Mutating a minibinder against a Pedococcus polyketide cyclase family protein

The target was a Pedococcus protein annotated as polyketide cyclase / dehydrase and lipid transport, or possibly one domain of it: MRNTGLVRDRRIDIVDETFIRARPEVVRATFDDRTWTSQVWPHLAAAVQRDRGVKGVRWAVTGQVMGEMEVWLEPFRDGVVVHHYVRGTRGPHAPRDVAIRHTLRWKKAVHALKDRLEGGAGGPSPDGAGGPSPGDAGGPSPGGAGGPSPGGAAL

The starting design was a minibinder of 63 residues: MSYRDRYSREELEALAERIVEAAADEGLPDMSVQELIEALAIAGRAPEEEAAEIVERWLAERA

Predicted starting complex, target first:
């Protein structure tokens, strides 16, 4: 099989930013949902390397990617910018286009999360008072019940 | 940055085609045009504006 310049490099370096109009605590809770994370990252074994609370999580990852993965939540206006980073190398059994596949799963999942949190039950609107919004995490929002994104034991 | 700072336009166009194939292989439900644009921008390390041109042209050629 011919190796293209786009999939030939074993280095993986993914950077994404997605704005979600929701309280940071609600968005943060998503990344503790093991059903959600196992569905978004089915080819990774992720171990929490650093939990920063509402600021996000960094994982050490193995599997199709060998390295580090992060979600950082930046408060911004009436929501949060979700920063996603993946840095490492392609794992020994990973497809050559693993970065493409990871990015596709991530974009689909984070857009589905955005749609659910902004529009499903009248979309939460952080008003600047801060603090978690009880119920917003548990509204007609994503979970393991056929939501837009898998979760689970991707440690 | 890696030894490869930026993909050529030709490489980005090939990547767009690869993205559609990879989405099918991953069993992802219908990807929106915006999701495809963003995926190309990220994977190709390209500005979203350039990725949009490529994806929209790709789709128009197949319409």
């Amino acid at each position: 099989m011919r190796n293209t310049g786009l999939v030939r490099d074993r280095r993986i370096d993914i950077v994404d930013e997605t704005f979600i109009r929701a309280r940071p605590e609600v968005v943060r809770a998503t990344f503790d949902d093991r059903t959600w994370t196992s569905q978004v990252w089915p080819h990774l074994a992720a171990a929490v390397q650093r939990d920063r609370g509402v600021k996000g999580v960094r994982w050490a990852v193995t599997g199709q990617v060998m390295g580090e993965m992060e979600v950082w939540l930046e408060p911004f206006r009436d929501g949060v910018v979700v920063h996603h980073y993946v840095r490492g190398t392609r794992g020994p059994h990973a497809p050559r286009d693993v970065a493409i596949r990871h990015t596709l799963r991530w974009k689909k999942a984070v857009h589905a999360l955005k749609d659910r949190l902004e529009g499903g039950a009248g979309g939460p609107s952080p008003d600047g008072a801060g603090g978690p919004s009880p119920g917003d995490a548990g509204g007609p929002s994503p979970g393991g019940a056929g939501g837009p994104s898998p979760g689970g034991a991707a440690l | 940055m890696s030894y490869r700072d930026r993909y050529s336009r030709e490489e980005l166009e090939a990547l767009a085609e690869r993205i559609v194939e990879a989405a099918a292989d991953e069993g992802l439900p219908d990807m929106s045009v915006q999701e495809l644009i963003e995926a190309l921008a990220i994977a190709g390390r390209a500005p979203e504006e350039e990725a949009a041109e490529i994806v929209e042209r790709w789709l128009a050629e197949r319409a």

The site lay mainly along one target helix, where hydrophobic I100 and L104 sat among basic R101, R105, K107 and K108, with A99, T103 and H111 alongside. The strand from D13 to D16 and the loop residues L6 and D97 bordered it. All structures and binding outcomes here were computed, with none measured experimentally. Each variant was made from, and compared with, the best design so far, which I'll call the working design.

We began in the binder's first helix with A22I/D25E. A22 only grazed the target's D97, I100, R101 and L104, while D25 lay against R101 in a salt bridge. The variant came out as probably tighter than the start and became the working design. I22 packed against I100, R101 and L104, and E25 kept the salt bridge. Isoleucine plausibly filled hydrophobic space that alanine had left open, although the two mutations were not separated.

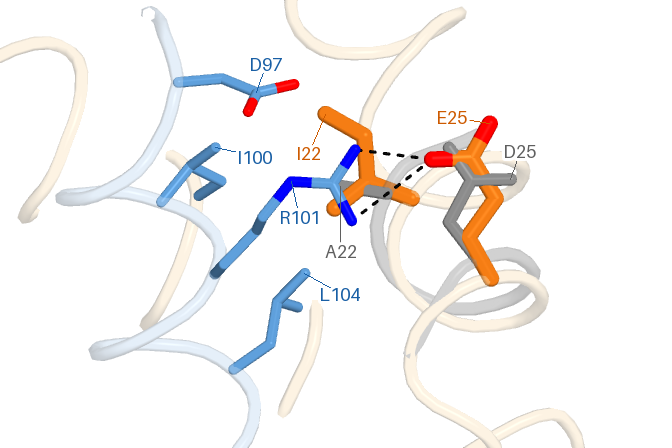
A22I/D25E beside target D97, I100, R101 and L104, with old side chains gray, new ones orange and target residues blue. Dashes in these pictures mark polar contacts in a single prediction; the discussion ignores those that don't recur across predictions.

In E25I/L36I/R45K, the original E25 paired with the target's R101, L36 brushed L104, and R45 brushed D13. With these mutations, the prediction left the working design much the better binder. Neither new isoleucine held a steady contact, and K45 remained marginal. Losing the charge pair with R101 may have contributed.

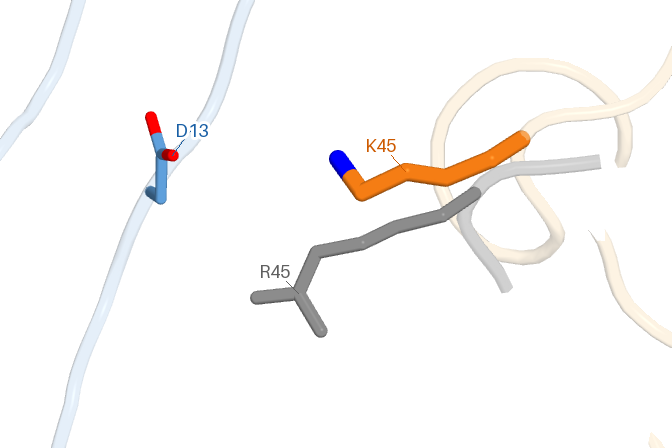
R45K beside target D13.

Next came E26A/E38D/A43V. Binder E26 formed salt bridges with R101 and R105, E38 paired with K107 and hydrogen-bonded to H111, and A43 rested on I100. Predicted binding was about level, so the working design stayed. D38 preserved the glutamate's contacts and V43 added T103, while A26 gave up its salt bridges. Either those bridges mattered little, or a gain elsewhere offset their loss.

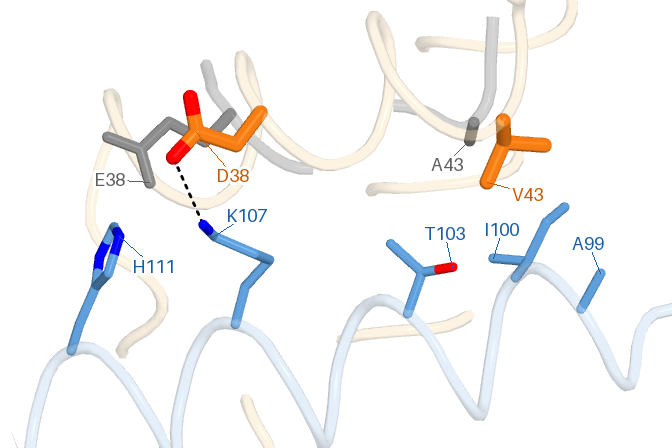
E38D and A43V with target A99, I100, T103, K107 and H111.

A23V/L28W/M31D reached into the loop after the binder's first helix. A23 skimmed the target's L104, while L28 and M31 both lay against L104 and K108, with L28 also meeting R105. After these mutations, computed affinity was far lower. W28 kept the leucine's partners, but V23 and D31 had no lasting contact. A short, charged aspartate was probably a poor substitute for methionine over L104.

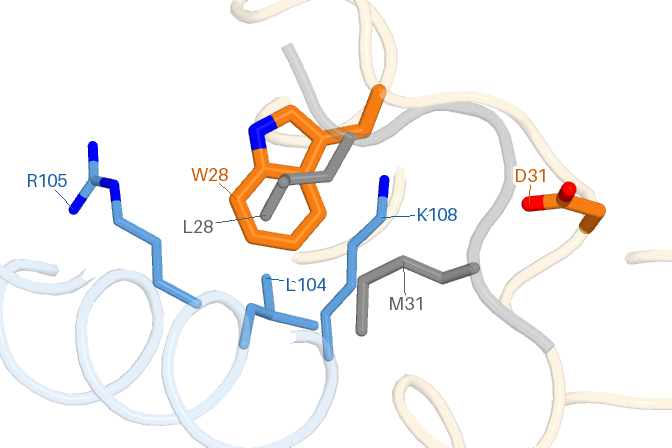
L28W and M31D against target L104, R105 and K108.

Before A23E/D30T/E35L, binder A23 and D30 lightly touched L104 and K108 respectively, and E35, in the second helix, leaned on K108 and H111. This variant was flagged as probably much looser. The binder shifted, L35 retained only H111, and E23 found no steady partner. Removing two acids near K108 may have weakened the attraction to this basic stretch.

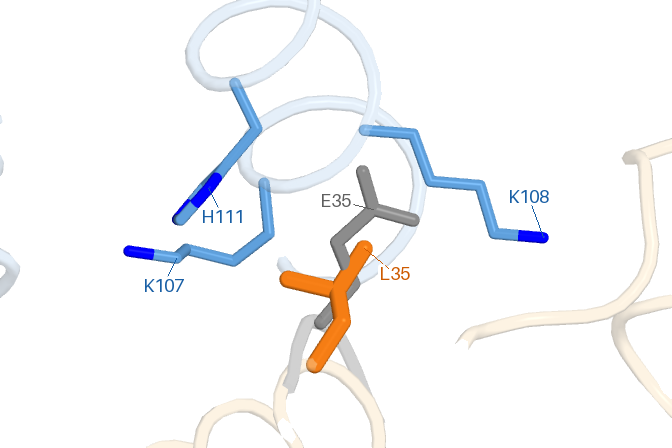
E35L near target K107, K108 and H111.

A23S/D30S/E38N changed the same two lightly engaged positions along with E38, the partner of target K107 and H111. The working design was predicted to remain the better binder by far. The variant could not be placed reliably on the target, so there were no contacts to explain the result, although the lost charge at 38 was a candidate.

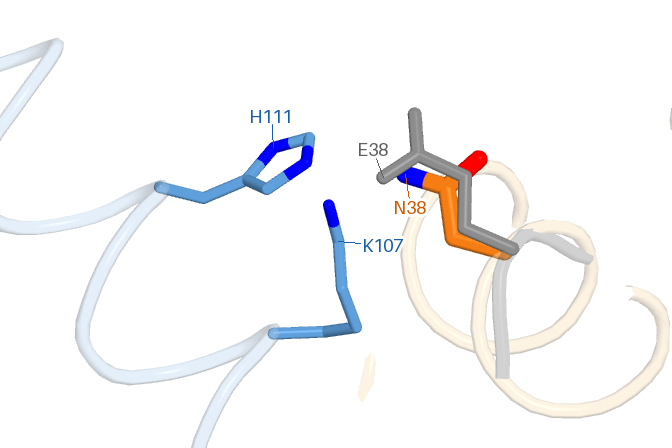
E38N near target K107 and H111, with the variant laid onto the earlier design's pose.

A23M/E25D/M31W altered the binder's alanine near L104, its glutamate paired with R101, and its methionine covering L104 and K108. Modelled binding fell sharply. M23 reached L104 and D25 kept the salt bridge, but W31 merely grazed K108, and L28 came off L104. The bulkier side chains may have disturbed the way the loop sat on the target.

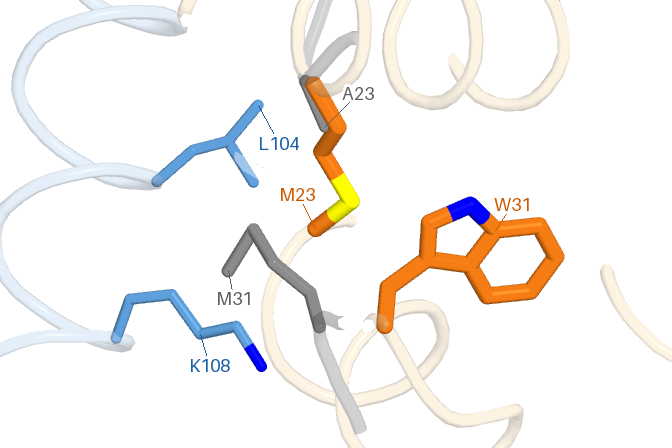
M31W and A23M beside target L104 and K108.

E26A/I42L again removed the acid facing target R101 and R105, and changed an isoleucine nestled against D16, T103 and K107. Afterward, the expected affinity was lower. A26 only skimmed the arginines, and L42 kept D16 and T103 but lost K107. Since E26A had been tolerated in other company, the shape at 42 seemed the likelier cause, though A43V might have masked a cost earlier.

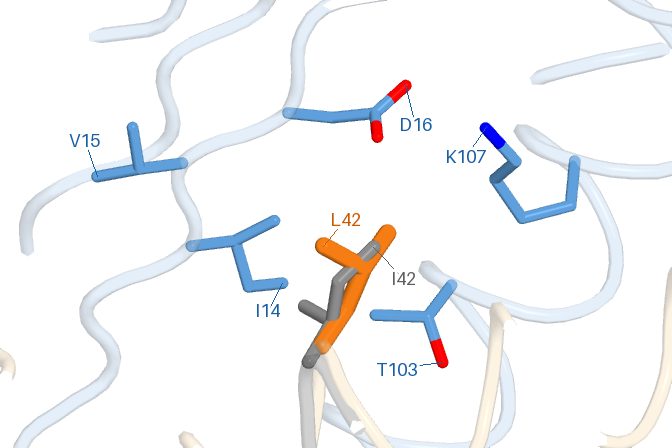
I42L among target I14, V15, D16, T103 and K107.

E35A/E38A replaced the binder glutamates that together engaged K107, K108 and H111. The pair registered as probably far weaker than the working design. In a shifted pose both alanines touched K107, but the salt bridge to it and the hydrogen bond to H111 were gone. Simple packing apparently could not replace polar interactions here.

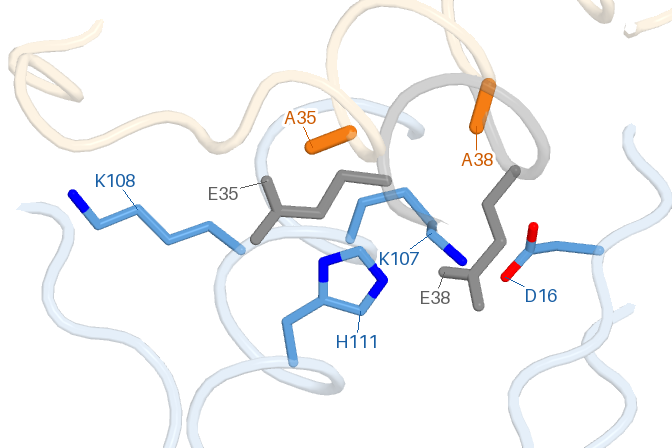
E35A/E38A with target D16, K107, K108 and H111.

I19V/L28V shortened two hydrophobic binder residues, I19 on I100 and L104, and L28 on L104, R105 and K108. With both in place, the working design was expected to bind much better than the variant. V19 lost I100, and V28 scarcely reached L104. Each side chain was only one carbon smaller, suggesting that reach mattered on this patch.

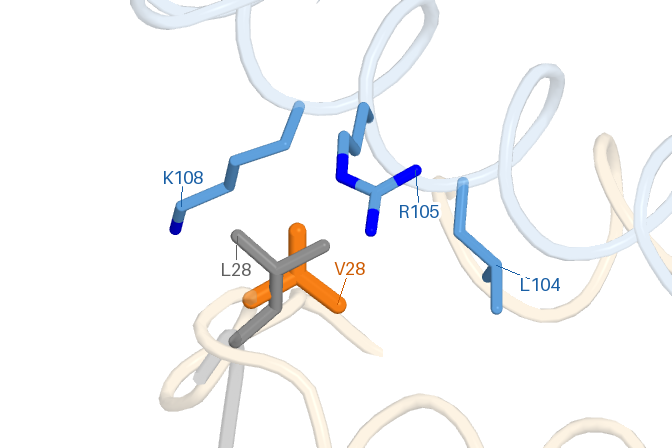
L28V facing target L104, R105 and K108.

In I19A/I22L/E38S, both original isoleucines covered the target's I100 and L104, I22 also met R101, and E38 held K107 and H111. Predicted binding dropped steeply. The pose moved, and although A19 still touched I100 and L104, L22 now lay against D97 and R101. S38 met K107 without the former polar bonds. Poorer hydrophobic coverage and the missing charge could both have contributed.

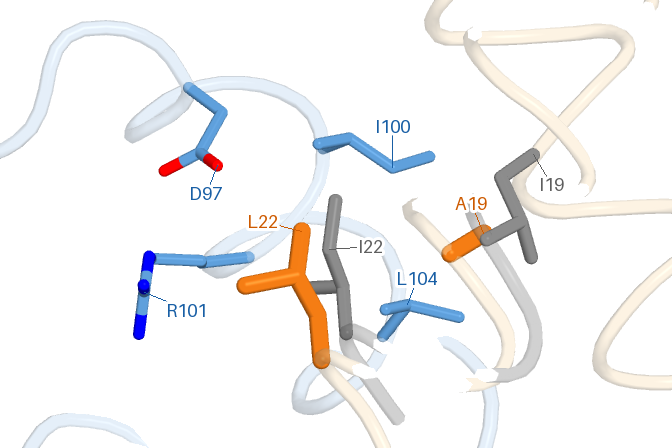
I22L and I19A with target D97, I100, R101 and L104.

E35S/I42Y changed the binder glutamate lying on K108 and H111 and the isoleucine lying on D16, T103 and K107. The resulting affinity was computed to be far lower. The binder moved, with S35 hydrogen-bonding to H111 and the K107 backbone, and Y42 meeting I14 and T103. The ring may have been too large for the isoleucine's niche.

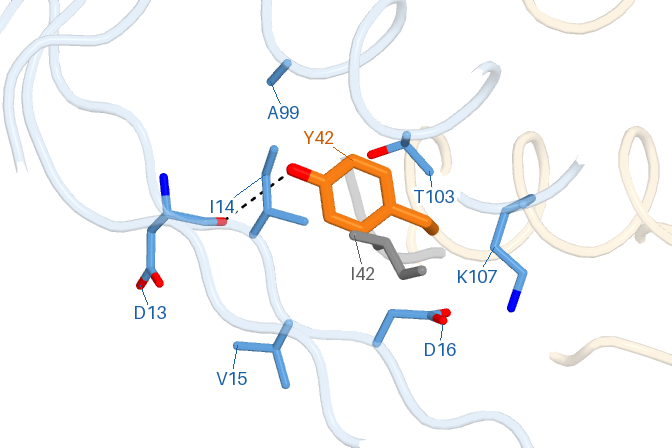
I42Y among target D13 to D16, A99, T103 and K107.

E25I/L28I/I42K involved the binder's E25 salt bridge to R101, its loop leucine over L104, R105 and K108, and the same niche beside K107. It emerged as probably much looser, and no dependable pose was found. A lysine close to the target's K107 might have been repelled, but that inference rested on chemistry alone.

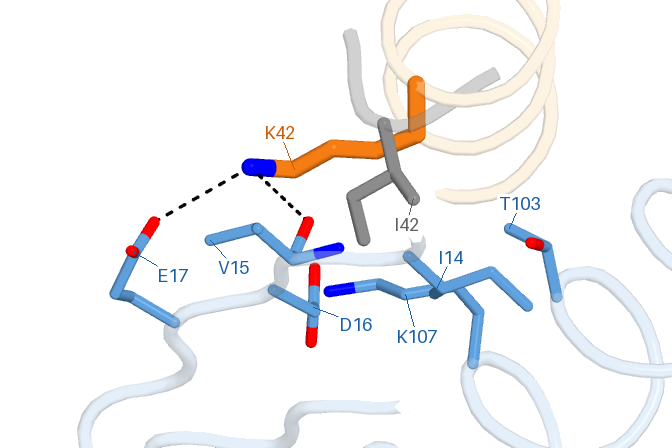
I42K near target I14 to E17, T103 and K107.

In M1L/R4F/A43L, neither M1 nor R4 had a steady target contact, and A43 touched I100. With these mutations, the working design was predicted to be outperformed, and the variant took its place. L43 spanned A99, I100 and T103, while L1 and F4 stayed unengaged. Some contacts lapsed, including I19 with L104 and L28 with R105. The leucine's broader hydrophobic packing was the likeliest benefit, though it was never tested alone.

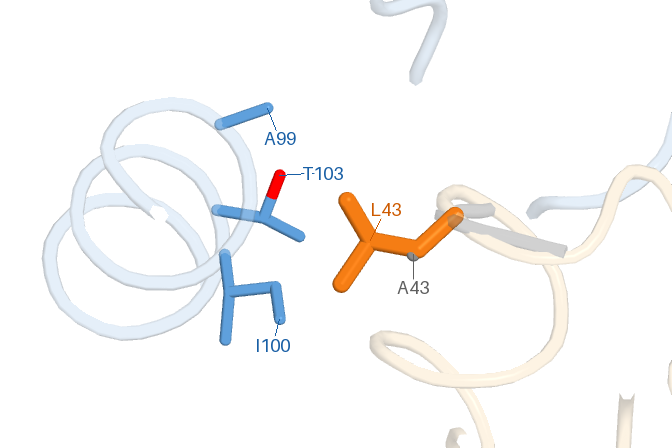
A43L against target A99, I100 and T103, with the old binder laid onto the new pose.

On that background came E35S/E48L/E49R. E35 still rested on the target's K108 and H111, whereas E48 and E49, in the binder's third helix, had no stable partners on the target. Modelled binding went down. S35 hydrogen-bonded to H111 but lost K108. That change might have been responsible, as might making the binder less negative opposite a basic site.

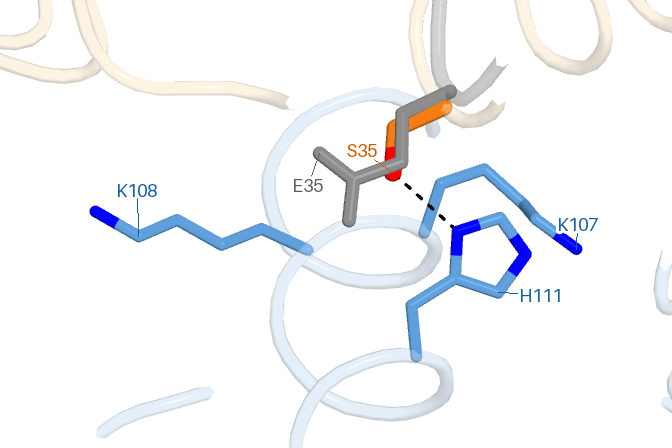
E35S beside target K107, K108 and H111.

A16V/E35S/E48L combined the same change at the K108 and H111 contact with mutations at two binder positions outside the interface. Predicted affinity was again lower. S35 bonded to H111, the pose shifted, and binder L15 left I100. The shared E35S and E48L were both possible causes.

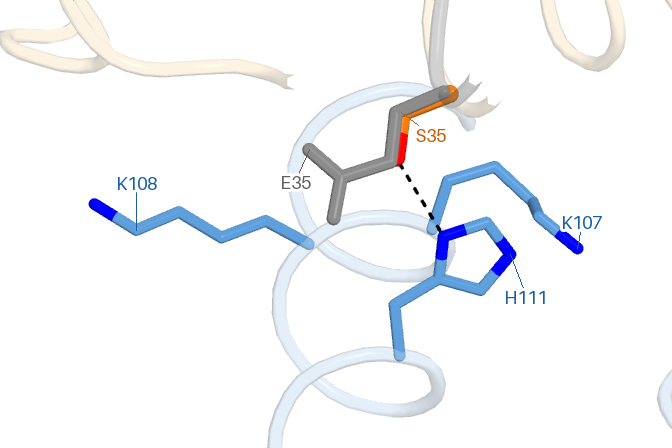
E35S with target K107, K108 and H111.

Y3S/E35S paired that change at E35 with one at a binder tyrosine lacking any steady target contact. It too was marked as probably looser. The pose shifted, and S35 again held only H111. As the mutation common to all three variants, E35S was the probable cause. Since leucine and alanine had also appeared there in losing variants, glutamate's length and charge together may have suited this spot.

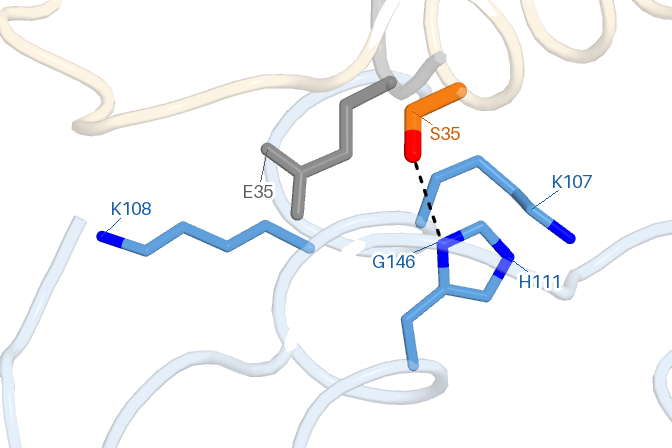
E35S with target K107, K108, H111 and G146.

In Q34L/E38F/A46H, binder Q34 and A46 had no persistent target contacts, while E38 engaged K107 and H111 despite sitting near acidic D16. The prediction left the working design far ahead. The variant had no trustworthy pose to interpret, but it fitted a pattern, since every variant that removed the acid at 38 fared far worse, always with other mutations present.

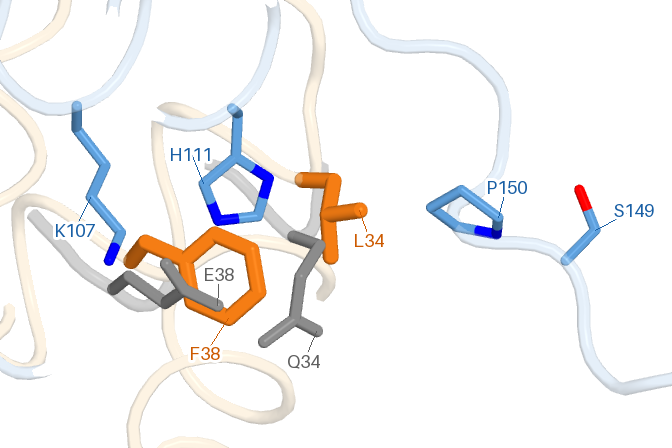
E38F and Q34L with target K107, H111, S149 and P150.

The best design overall carried M1L/R4F/A22I/D25E/A43L, had a confidently modelled interface, and was predicted to bind far better than the start: LSYFDRYSREELEALAERIVEIAAEEGLPDMSVQELIEALAILGRAPEEEAAEIVERWLAERA

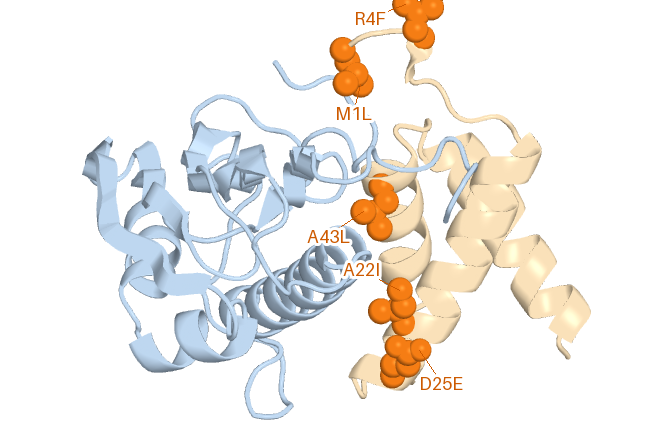
The whole final complex, with the target pale blue, the binder pale orange and side chains that differ from the start as orange spheres.

So what did this target want from a binder? The predictions favored hydrophobic coverage of its I100 and L104, supplied by the binder's L15, I22, L28, M31 and L43, with isoleucine at 42 fitting between the target's helix and strand. Both improvements included replacing an alanine near I100 with a larger aliphatic residue. Around that center they favored acids facing the basic side chains: one at 25 for R101, glutamate at 35 beside K108 and H111, and glutamate or perhaps aspartate at 38 for K107 and H111. Binder E26 and D30 added salt bridges, though E26 seemed more negotiable, and R18 and R45 paired with the target's D97 and D13.

The predictions disfavored variants that removed the acids at binder positions 25, 35 or 38, shortened 19 or 28, placed aromatic bulk at 28, 31 or 42, put a charge at 31 or 42, or enlarged A23. Because the mutations always came in groups, each of these preferences remained an inference, best supported where different combinations pointed the same way.